The target is a DUF4287 domain-containing protein from Actinomycetes.

Target sequence: MGLNHSEETHKRLVEKVPECTGREMTEWFKLMNDGPSFSRFDDRVRWLSSEYALAHGHATAIVHEYDLVKAHRRMG

Starting antibody Fv, numbered sequentially along each chain: VH: QVQLVQSGAEVKKPGSSVKVSCKASGYTLINYLVHWVRQAPGQGLEWIGVINMFNGNTAYNQKFKGRATITADKSTSTAYMELSSLRSEDTAVYYCARSPGSPSYNSSFFEVWGQGTLVTVSS VL: QIQLTQSPSSLSASVGDRVTITCSASSSDWPLYWYQQKPGKAPKAWIYKGSNLASGVPSRFSGSGSGTDYTLTISSLQPEDFATYYCQQSDFDNRTFGGGTKVEIK

Predicted structure:
């Protein structure tokens, strides 16, 4: 699960990640790949937000999108 | 090559405040995090807090919450750390430090350090 | 809360000696880093993620770790290695440094 806001709010947060965080989503994914391997969604959000001092909403959006990309790569 | 240049040494009285600056220069700063770390004479290193210079968000070591204020001026690439209600125990060298922002380094590995700013608090 | 215990707090050794210092971390989930600091100077990044040497660090230095126990080893101590060495680890709330190990040359 992981999200606790509307799909429209999530879409807006994802669209704002580059301008609000200074990094494109793909750059955040690279940082997630090199980061610690927490199993819980909330721990990954907390790690990203504490490590990079991100707003909670942006950290949540990044982790959620990262998890979606990882899930699609495992389909086969 | 990122460089961090800090403001000069300060002598302060107990109860006053000090504001130390840290100006970043050099090419290609991808990671906008500036950390502050202090070291009392003959003592170890102590993390104070961090600012994300891009969004202005801060986080603090609980020990310094309420006394430390970290701010930034993005237009001049300068971070500031202000410590209020100074006591003699706050006598220390204050450092700013950054990660270069490479995906291979976490932002918690402080690869670039300022030269340090001695703050002396004397009664 | 992260707790880091470095030992010894200080040591004296001769040029050419093998020196080992340790850092006991309260967590194996976060990366552990090492810094070198000489008197009157800012710390220098030394070893990242337990075993990787930062740029410019001589090959006589090595780092290793198993679980929560980490070591920094100098295979043949040189006069320029006189310094204090700090380990560092983060958690969600803090960036914690060990108490330091001062290496003195006899």
């Amino acid at each position: 699960m992981g999200l606790n806001h509307s799909e429209e709010t999530h879409k807006r947060l994802v669209e704002k990640v580059p301008e609000c965080t200074g990094r494109e989503m793909t750059e955040w994914f690279k940082l997630m790949n090199d980061g610690p391997s927490f199993s819980r969604f909330d721990d990954r959000v907390r790690w990203l937000s504490s490590e990079y001092a991100l707003a909670h909403g942006h950290a949540t959006a990044i982790v959620h999108e990262y998890d979606l990309v990882k899930a699609h790569r495992r389909m086969g | 090559q990122v460089q961090l240049v800090q403001s000069g040494a300060e002598v302060k009285k107990p109860g006053s405040s000090v504001k130390v600056s840290c100006k970043a220069s050099g090419y290609t700063l991808i990671n906008y995090l500036v950390h502050w770390v202090r070291q009392a004479p003959g003592q170890g290193l102590e993390w104070i807090g961090v600012i994300n210079m891009f969004n202005g968000n801060t986080a603090y070591n609980q020990k310094f919450k309420g006394r430390a204020t970290i701010t930034a001026d993005k237009s001049t690439s300068t971070a500031y750390m202000e410590l209020s209600s100074l006591r003699s125990e706050d006598t220390a060298v204050y450092y700013c430090a950054r990660s270069p922002g490479s995906p291979s380094y976490n932002s918690s590995f402080f690869e670039v350090w300022g030269q340090g700013t001695l703050v002396t608090v004397s009664s | 809360q992260i707790q880091l215990t470095q030992s010894p707090s200080s040591l004296s050794a001769s040029v050419g000696d093998r020196v080992t210092i340790t850092c006991s971390a309260s967590s194996s989930d976060w990366p552990l880093y090492w810094y070198q600091q000489k008197p009157g100077k800012a710390p220098k990044a030394w070893i990242y993620k337990g075993s990787n040497l930062a740029s410019g660090v001589p090959s006589r230095f090595s780092g290793s770790g198993s679980g929560t126990d980490y070591t920094l080893t100098i295979s043949s101590l040189q006069p320029e290695d006189f310094a204090t060495y700090y380990c560092q680890q983060s958690d969600f709330d803090n960036r914690t440094f060990g108490g330091g190990t001062k290496v003195e040359i006899k």

All structures and binding effects described here are computed predictions rather than measurements.

## Design 1: heavy S107R

Applied to the starting design, heavy S107R is predicted to strongly disfavor binding. In CDR-H3, the serine hydrogen-bonds to the side chain and backbone of target E51 and rests against target Y52. The arginine variant cannot be placed reliably, but such a long side chain probably does not fit here.

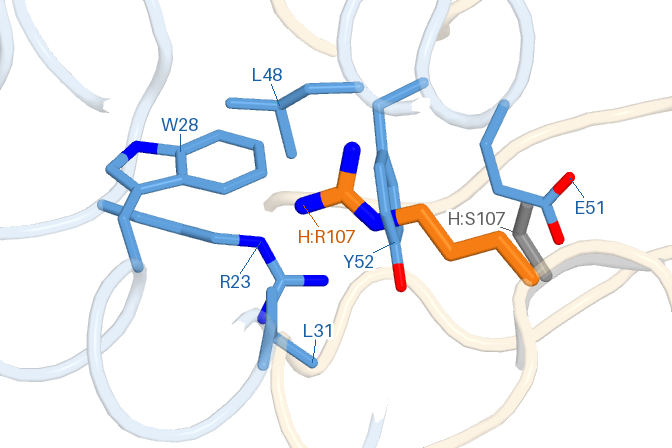
Heavy S107R laid onto the earlier pose, with the old side chain in gray, the new one in orange and target residues, including E51 and Y52, in blue. Throughout, dashed lines are the polar contacts of just the one model drawn; the description keeps to bonds found in a majority of the models.

## Design 2: heavy N31Y

For heavy N31Y, the prediction is reduced binding relative to the start. This CDR-H1 asparagine only grazes target R23, and the tyrosine variant has no dependable pose, so the contacts do not explain the loss.

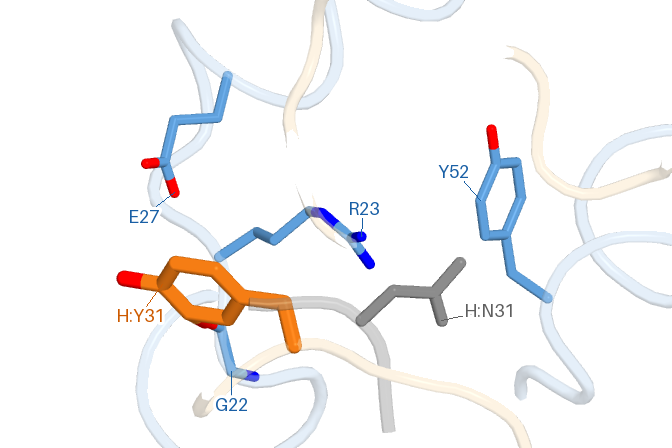
Heavy N31Y with target G22, R23, E27 and Y52.

## Design 3: heavy S107D

Heavy S107D yields a binder expected to grip the target far less firmly than the start. Its pose is uncertain, but aspartate would put a negative charge where serine hydrogen-bonds to the acidic target E51. Since both charges fare badly, the shared problem may be size.

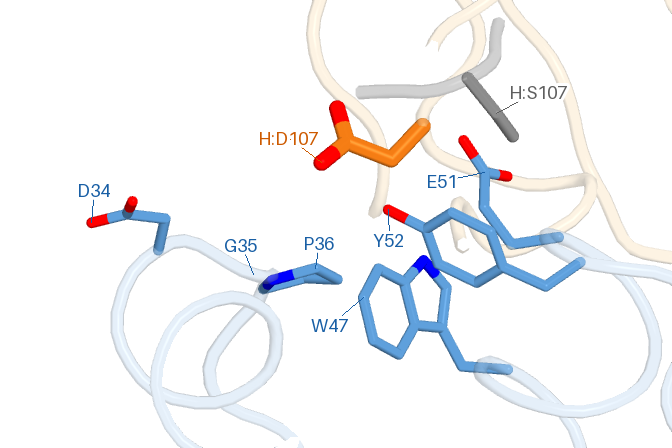
Heavy S107D laid onto the earlier pose, near target W47, E51 and Y52.

## Design 4: heavy N55L/light F92E

Under heavy N55L/light F92E, predicted affinity drops sharply, and no reliable pose emerges. Heavy N55 in CDR-H2 hydrogen-bonds to the backbone of target A53, which a leucine side chain cannot do. Light F92 in CDR-L3 lies against target F38, D43, R46 and W47, a partly aromatic patch that probably suits a ring better than a carboxylate. Either substitution, or both, could be responsible.

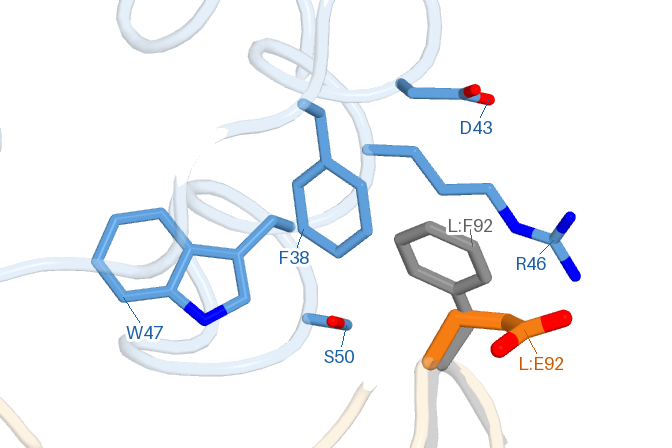
Light F92E laid onto the earlier pose, with target F38, D43, R46 and W47.

## Design 5: light D29M/F92H

Think of light D29M/F92H as a large downgrade to predicted binding. Light D29 in CDR-L1 only brushes target P36 and F38, while light F92 is well engaged. Histidine keeps a ring but is smaller and more polar, making it the likelier cause, though paired substitutions and an uncertain pose leave that open.

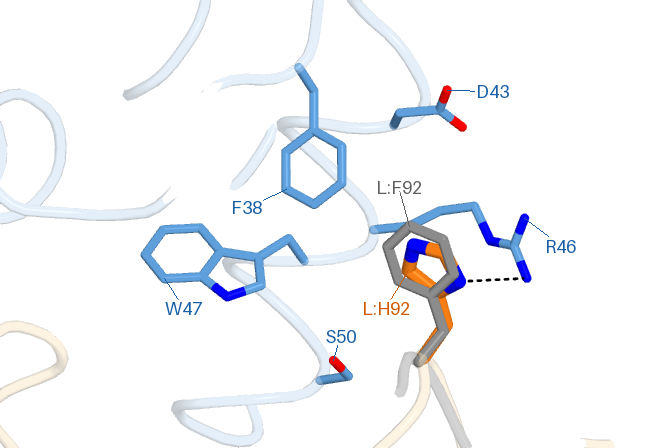
Light F92H with target F38, D43, R46 and W47.

## Design 6: heavy S102P

Applied to the start, still the best design so far, heavy S102P strongly favors binding in the model. The CDR-H3 serine scarcely reaches target L31, whereas proline nestles against target R23, W28 and Y52, and its backbone hydrogen-bonds to R23. Nearby, the heavy S104 backbone gains a hydrogen bond to target Y52, and heavy Y105 meets target G35 and P36. The ring plausibly supplies nonpolar surface while holding the loop in a useful shape. Heavy S102P is carried forward.

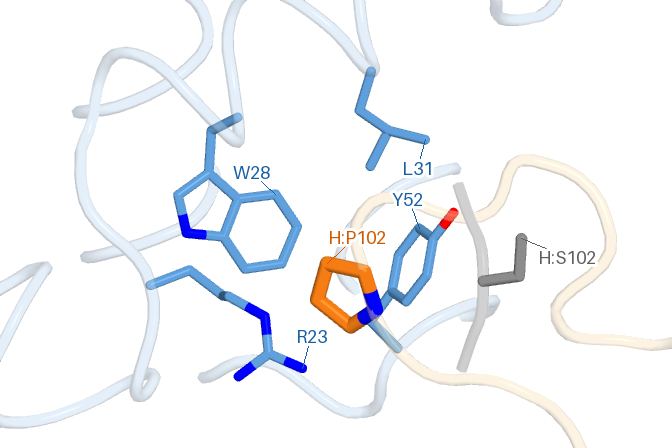
Heavy S102P with target R23, W28, L31 and Y52, the old binder laid onto the new pose.

## Design 7: heavy F54A

For heavy F54A, the prediction is much weaker binding than in design 6. This CDR-H2 phenylalanine covers target E19, C20, T21 and G22, where a helix runs into a loop. The variant's placement is unresolved, but a methyl group is unlikely to span that surface.

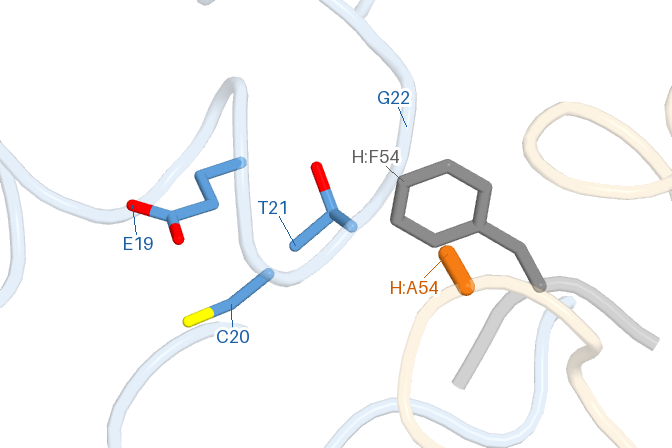
Heavy F54A with target E19, C20, T21 and G22.

## Design 8: heavy N55Y

Heavy N55Y yields a binder modelled to hold the target far less firmly than the best design so far. Tyrosine reaches target C20, T21, L54, A55 and H58, hydrogen-bonding to H58 and the A55 backbone. However, the bond to the target A53 backbone disappears, and heavy Y105 loses touch with target P36. The broader contact does not explain the result, though the original backbone bond may be worth more than its replacements.

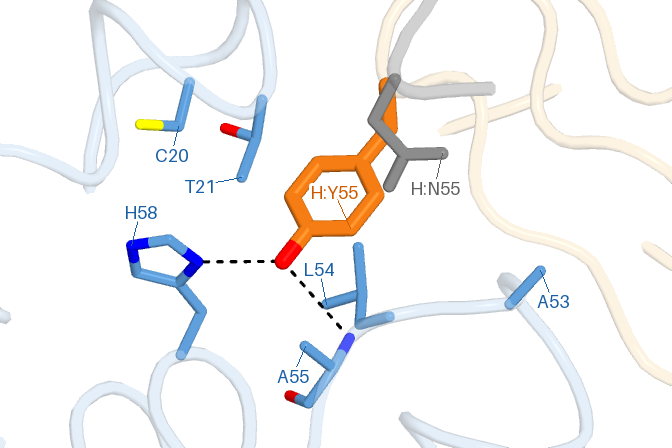
Heavy N55Y with target C20, T21, A53, L54, A55 and H58.

## Design 9: heavy F54S

Under heavy F54S, computed affinity falls steeply. The ring lying across target E19 through G22 is again removed, and no trustworthy pose results. A small polar residue and a small nonpolar one both fare badly, suggesting that this patch needs a broad side chain.

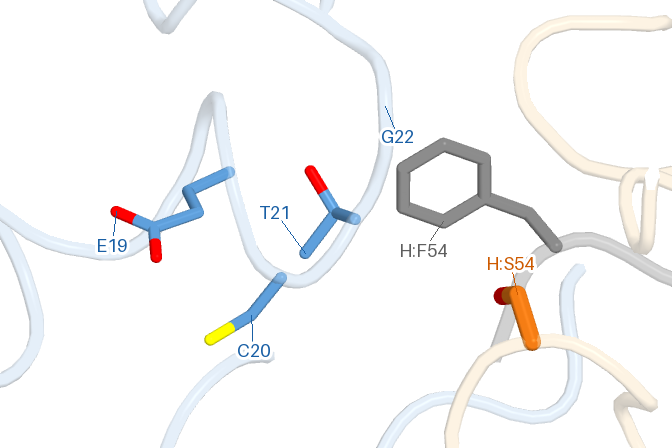
Heavy F54S with target E19 through G22.

## Design 10: heavy S108R

Heavy S108R amounts to a major downgrade in predicted binding. This CDR-H3 serine hydrogen-bonds to target E51 through both backbone and side chain. Arginine offers a complementary charge, but the variant cannot be positioned with confidence, and its bulk may disrupt that close pairing.

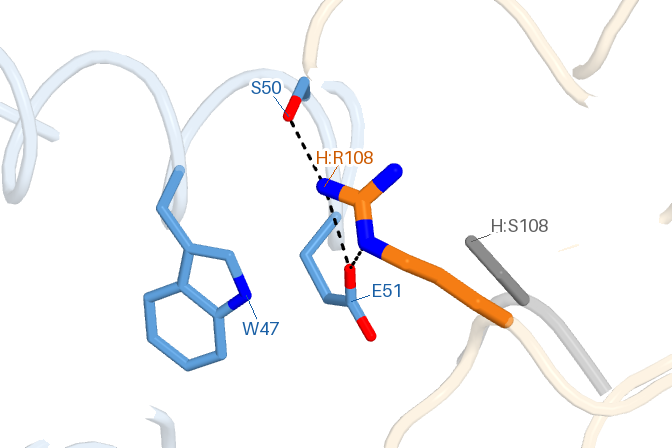
Heavy S108R with target W47, S50 and E51.

## Design 11: heavy N31G

Applied to the best design so far, heavy N31G is predicted to be roughly neutral for binding. In this background, the asparagine leans on target R23 and hydrogen-bonds to it. Glycine bonds to the same residue through its backbone, which may make the side chain dispensable. The asparagine is kept.

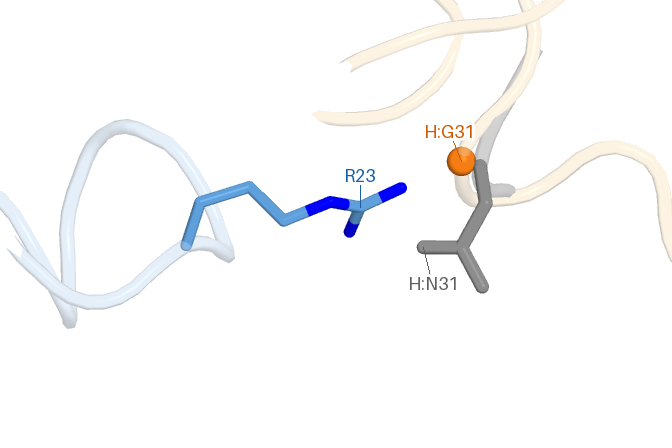
Heavy N31G with target R23.

## Design 12: heavy N52L/S107H

For heavy N52L/S107H, the prediction is greatly reduced binding, with no settled pose. Leucine cannot reproduce the side-chain hydrogen bond from heavy N52, in CDR-H2, to the backbone of target Y52. Histidine adds bulk where heavy S107 meets target E51 and Y52, in line with the earlier losses there, but the two effects cannot be separated.

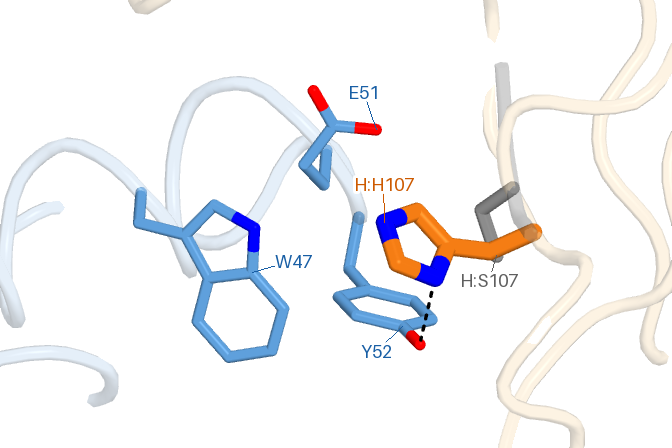
Heavy S107H with target W47, E51 and Y52.

## Design 13: heavy Y105P

Heavy Y105P yields a binder expected to grip the target more firmly than design 6. The CDR-H3 tyrosine touches target D34, G35, P36 and W47, of which proline retains only D34 and G35. In exchange, heavy P103 settles against target E27, and light K49 in CDR-L2 hydrogen-bonds to the target D34 backbone. The benefit may therefore come from how the loop is shaped and seated. Heavy Y105P is carried forward.

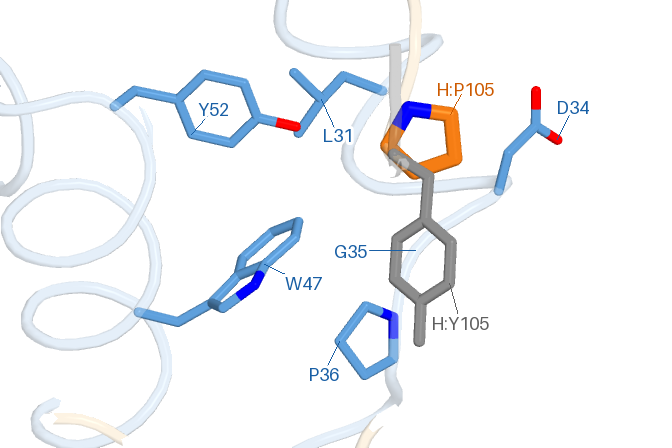
Heavy Y105P with target D34, G35, P36 and W47.

## Design 14: heavy N57L/S107A

Under heavy N57L/S107A, predicted affinity goes up relative to design 13. In CDR-H2, leucine trades the asparagine's contact and hydrogen bond with target A53 for nonpolar contact with target A55. Alanine gives up the serine's hydrogen bond to target E51 but still fits against E51 and Y52, while heavy P105 loses contact with target G35. Small size thus seems to matter more than a hydroxyl at heavy 107. Neither substitution can be credited alone, and both are carried forward.

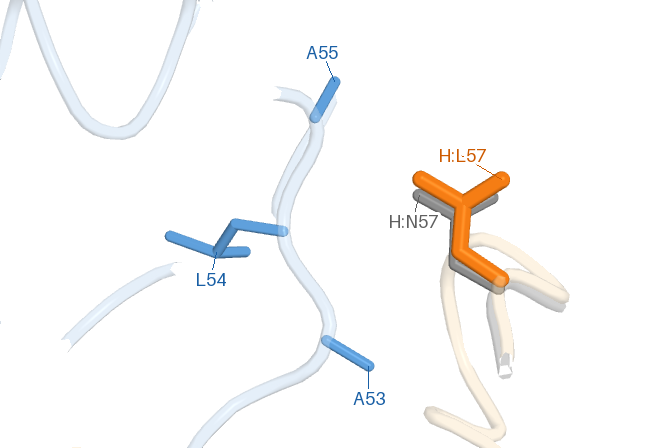
Heavy N57L with target A53, L54 and A55.

## Design 15: heavy S108K

Think of heavy S108K as a severe downgrade to modelled binding. Lysine replaces the serine's hydrogen bond to target E51 with a salt bridge, heavy L57 reaches target L54, and the light F92 backbone bonds to target S50. Yet heavy P102 and P103 both lose target E27, and heavy P103 also loses target K30. As with arginine, a long side chain probably unseats CDR-H3, outweighing the charge pair.

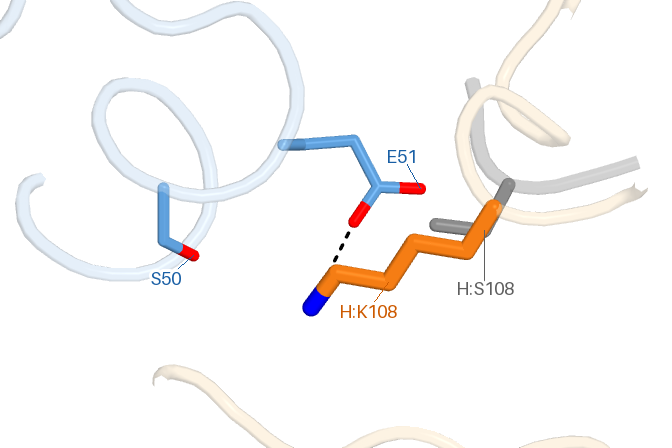
Heavy S108K with target S50 and E51.

## Design 16: heavy N106H

Applied to the best design so far, heavy N106H leaves predicted binding about the same. Either residue at this CDR-H3 position only skims target Y52, and heavy P105 regains contact with target G35 to no clear benefit. The substitution is not kept.

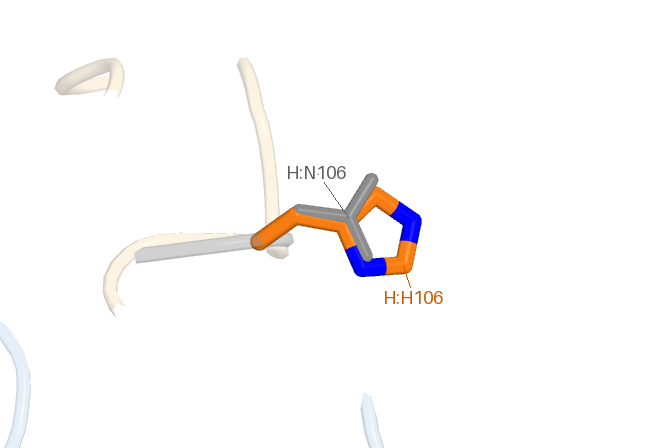
Heavy N106H, with no target residue close enough to be drawn.

## Design 17: heavy P100I

For heavy P100I, the prediction is far weaker binding than in design 14. This CDR-H3 proline has only a glancing contact with target Y52, and isoleucine makes no consistent contact. Heavy N31 loses its side-chain hydrogen bond and packing with target R23, although light D29 picks up target F38. The proline probably acts indirectly, by shaping its loop and positioning neighboring residues.

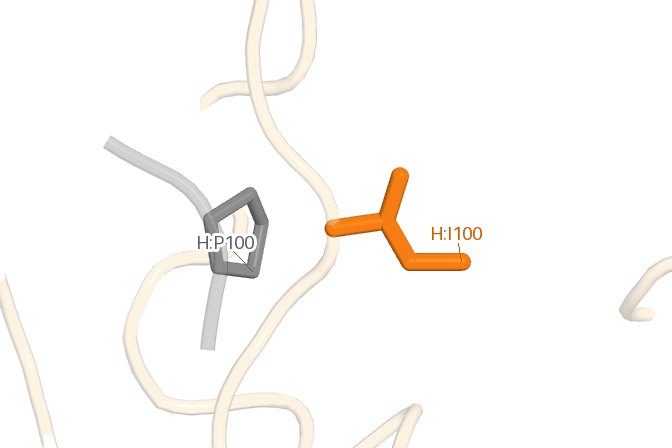
Heavy P100I, with no target residue near enough to be shown.

## What the predictions favor

Design 14 is the best overall, carrying heavy S102P/Y105P/N57L/S107A. It is predicted to bind far better than the start, and its interface is modelled with confidence.

Final sequence: VH: QVQLVQSGAEVKKPGSSVKVSCKASGYTLINYLVHWVRQAPGQGLEWIGVINMFNGLTAYNQKFKGRATITADKSTSTAYMELSSLRSEDTAVYYCARSPGPPSPNASFFEVWGQGTLVTVSS VL: QIQLTQSPSSLSASVGDRVTITCSASSSDWPLYWYQQKPGKAPKAWIYKGSNLASGVPSRFSGSGSGTDYTLTISSLQPEDFATYYCQQSDFDNRTFGGGTKVEIK

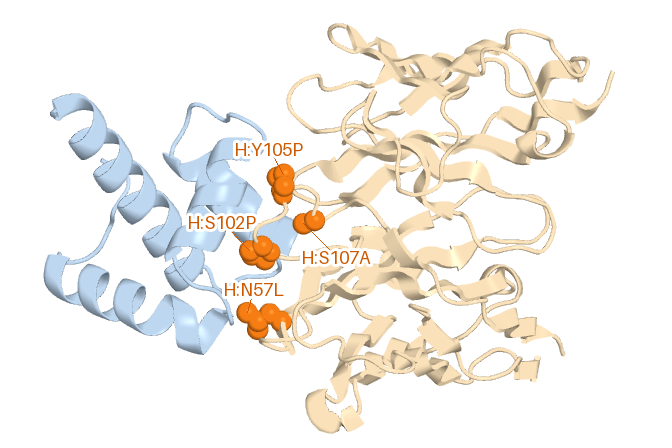
The final complex, with the target in pale blue, the binder in pale orange and the side chains of heavy S102P/Y105P/N57L/S107A as orange spheres.

The predictions favor a proline-rich CDR-H3 against the target surface formed by R23, E27, W28, K30, L31, D34 and Y52. Proline helps greatly at heavy 102 and plainly at heavy 105, and heavy P100 is worth keeping despite its minimal contact. Beside target E51, they favor small residues: alanine or serine at heavy 107 and serine at heavy 108. Light S90 and R95 also engage that glutamate, with the arginine already supplying a salt bridge.

Around this core, aromatic side chains appear to carry the packing: heavy F54 over target E19 through G22 and, on evidence from paired substitutions only, light F92 against target D43, R46 and W47. Light W30 also meets target F38, W47 and E51 but is untested. Short polar side chains seem to suit heavy 52 and 55, where asparagines bond to the target backbone, though heavy N52 is never varied alone. Leucine works at heavy 57 in combination with heavy A107.

Glycine at heavy 31 and histidine at heavy 106 are tolerated without gain. The predictions argue against shrinking heavy F54, placing tyrosine at heavy 31 or 55, or introducing bulky or charged residues at heavy 107 and 108, even when the charge complements the target.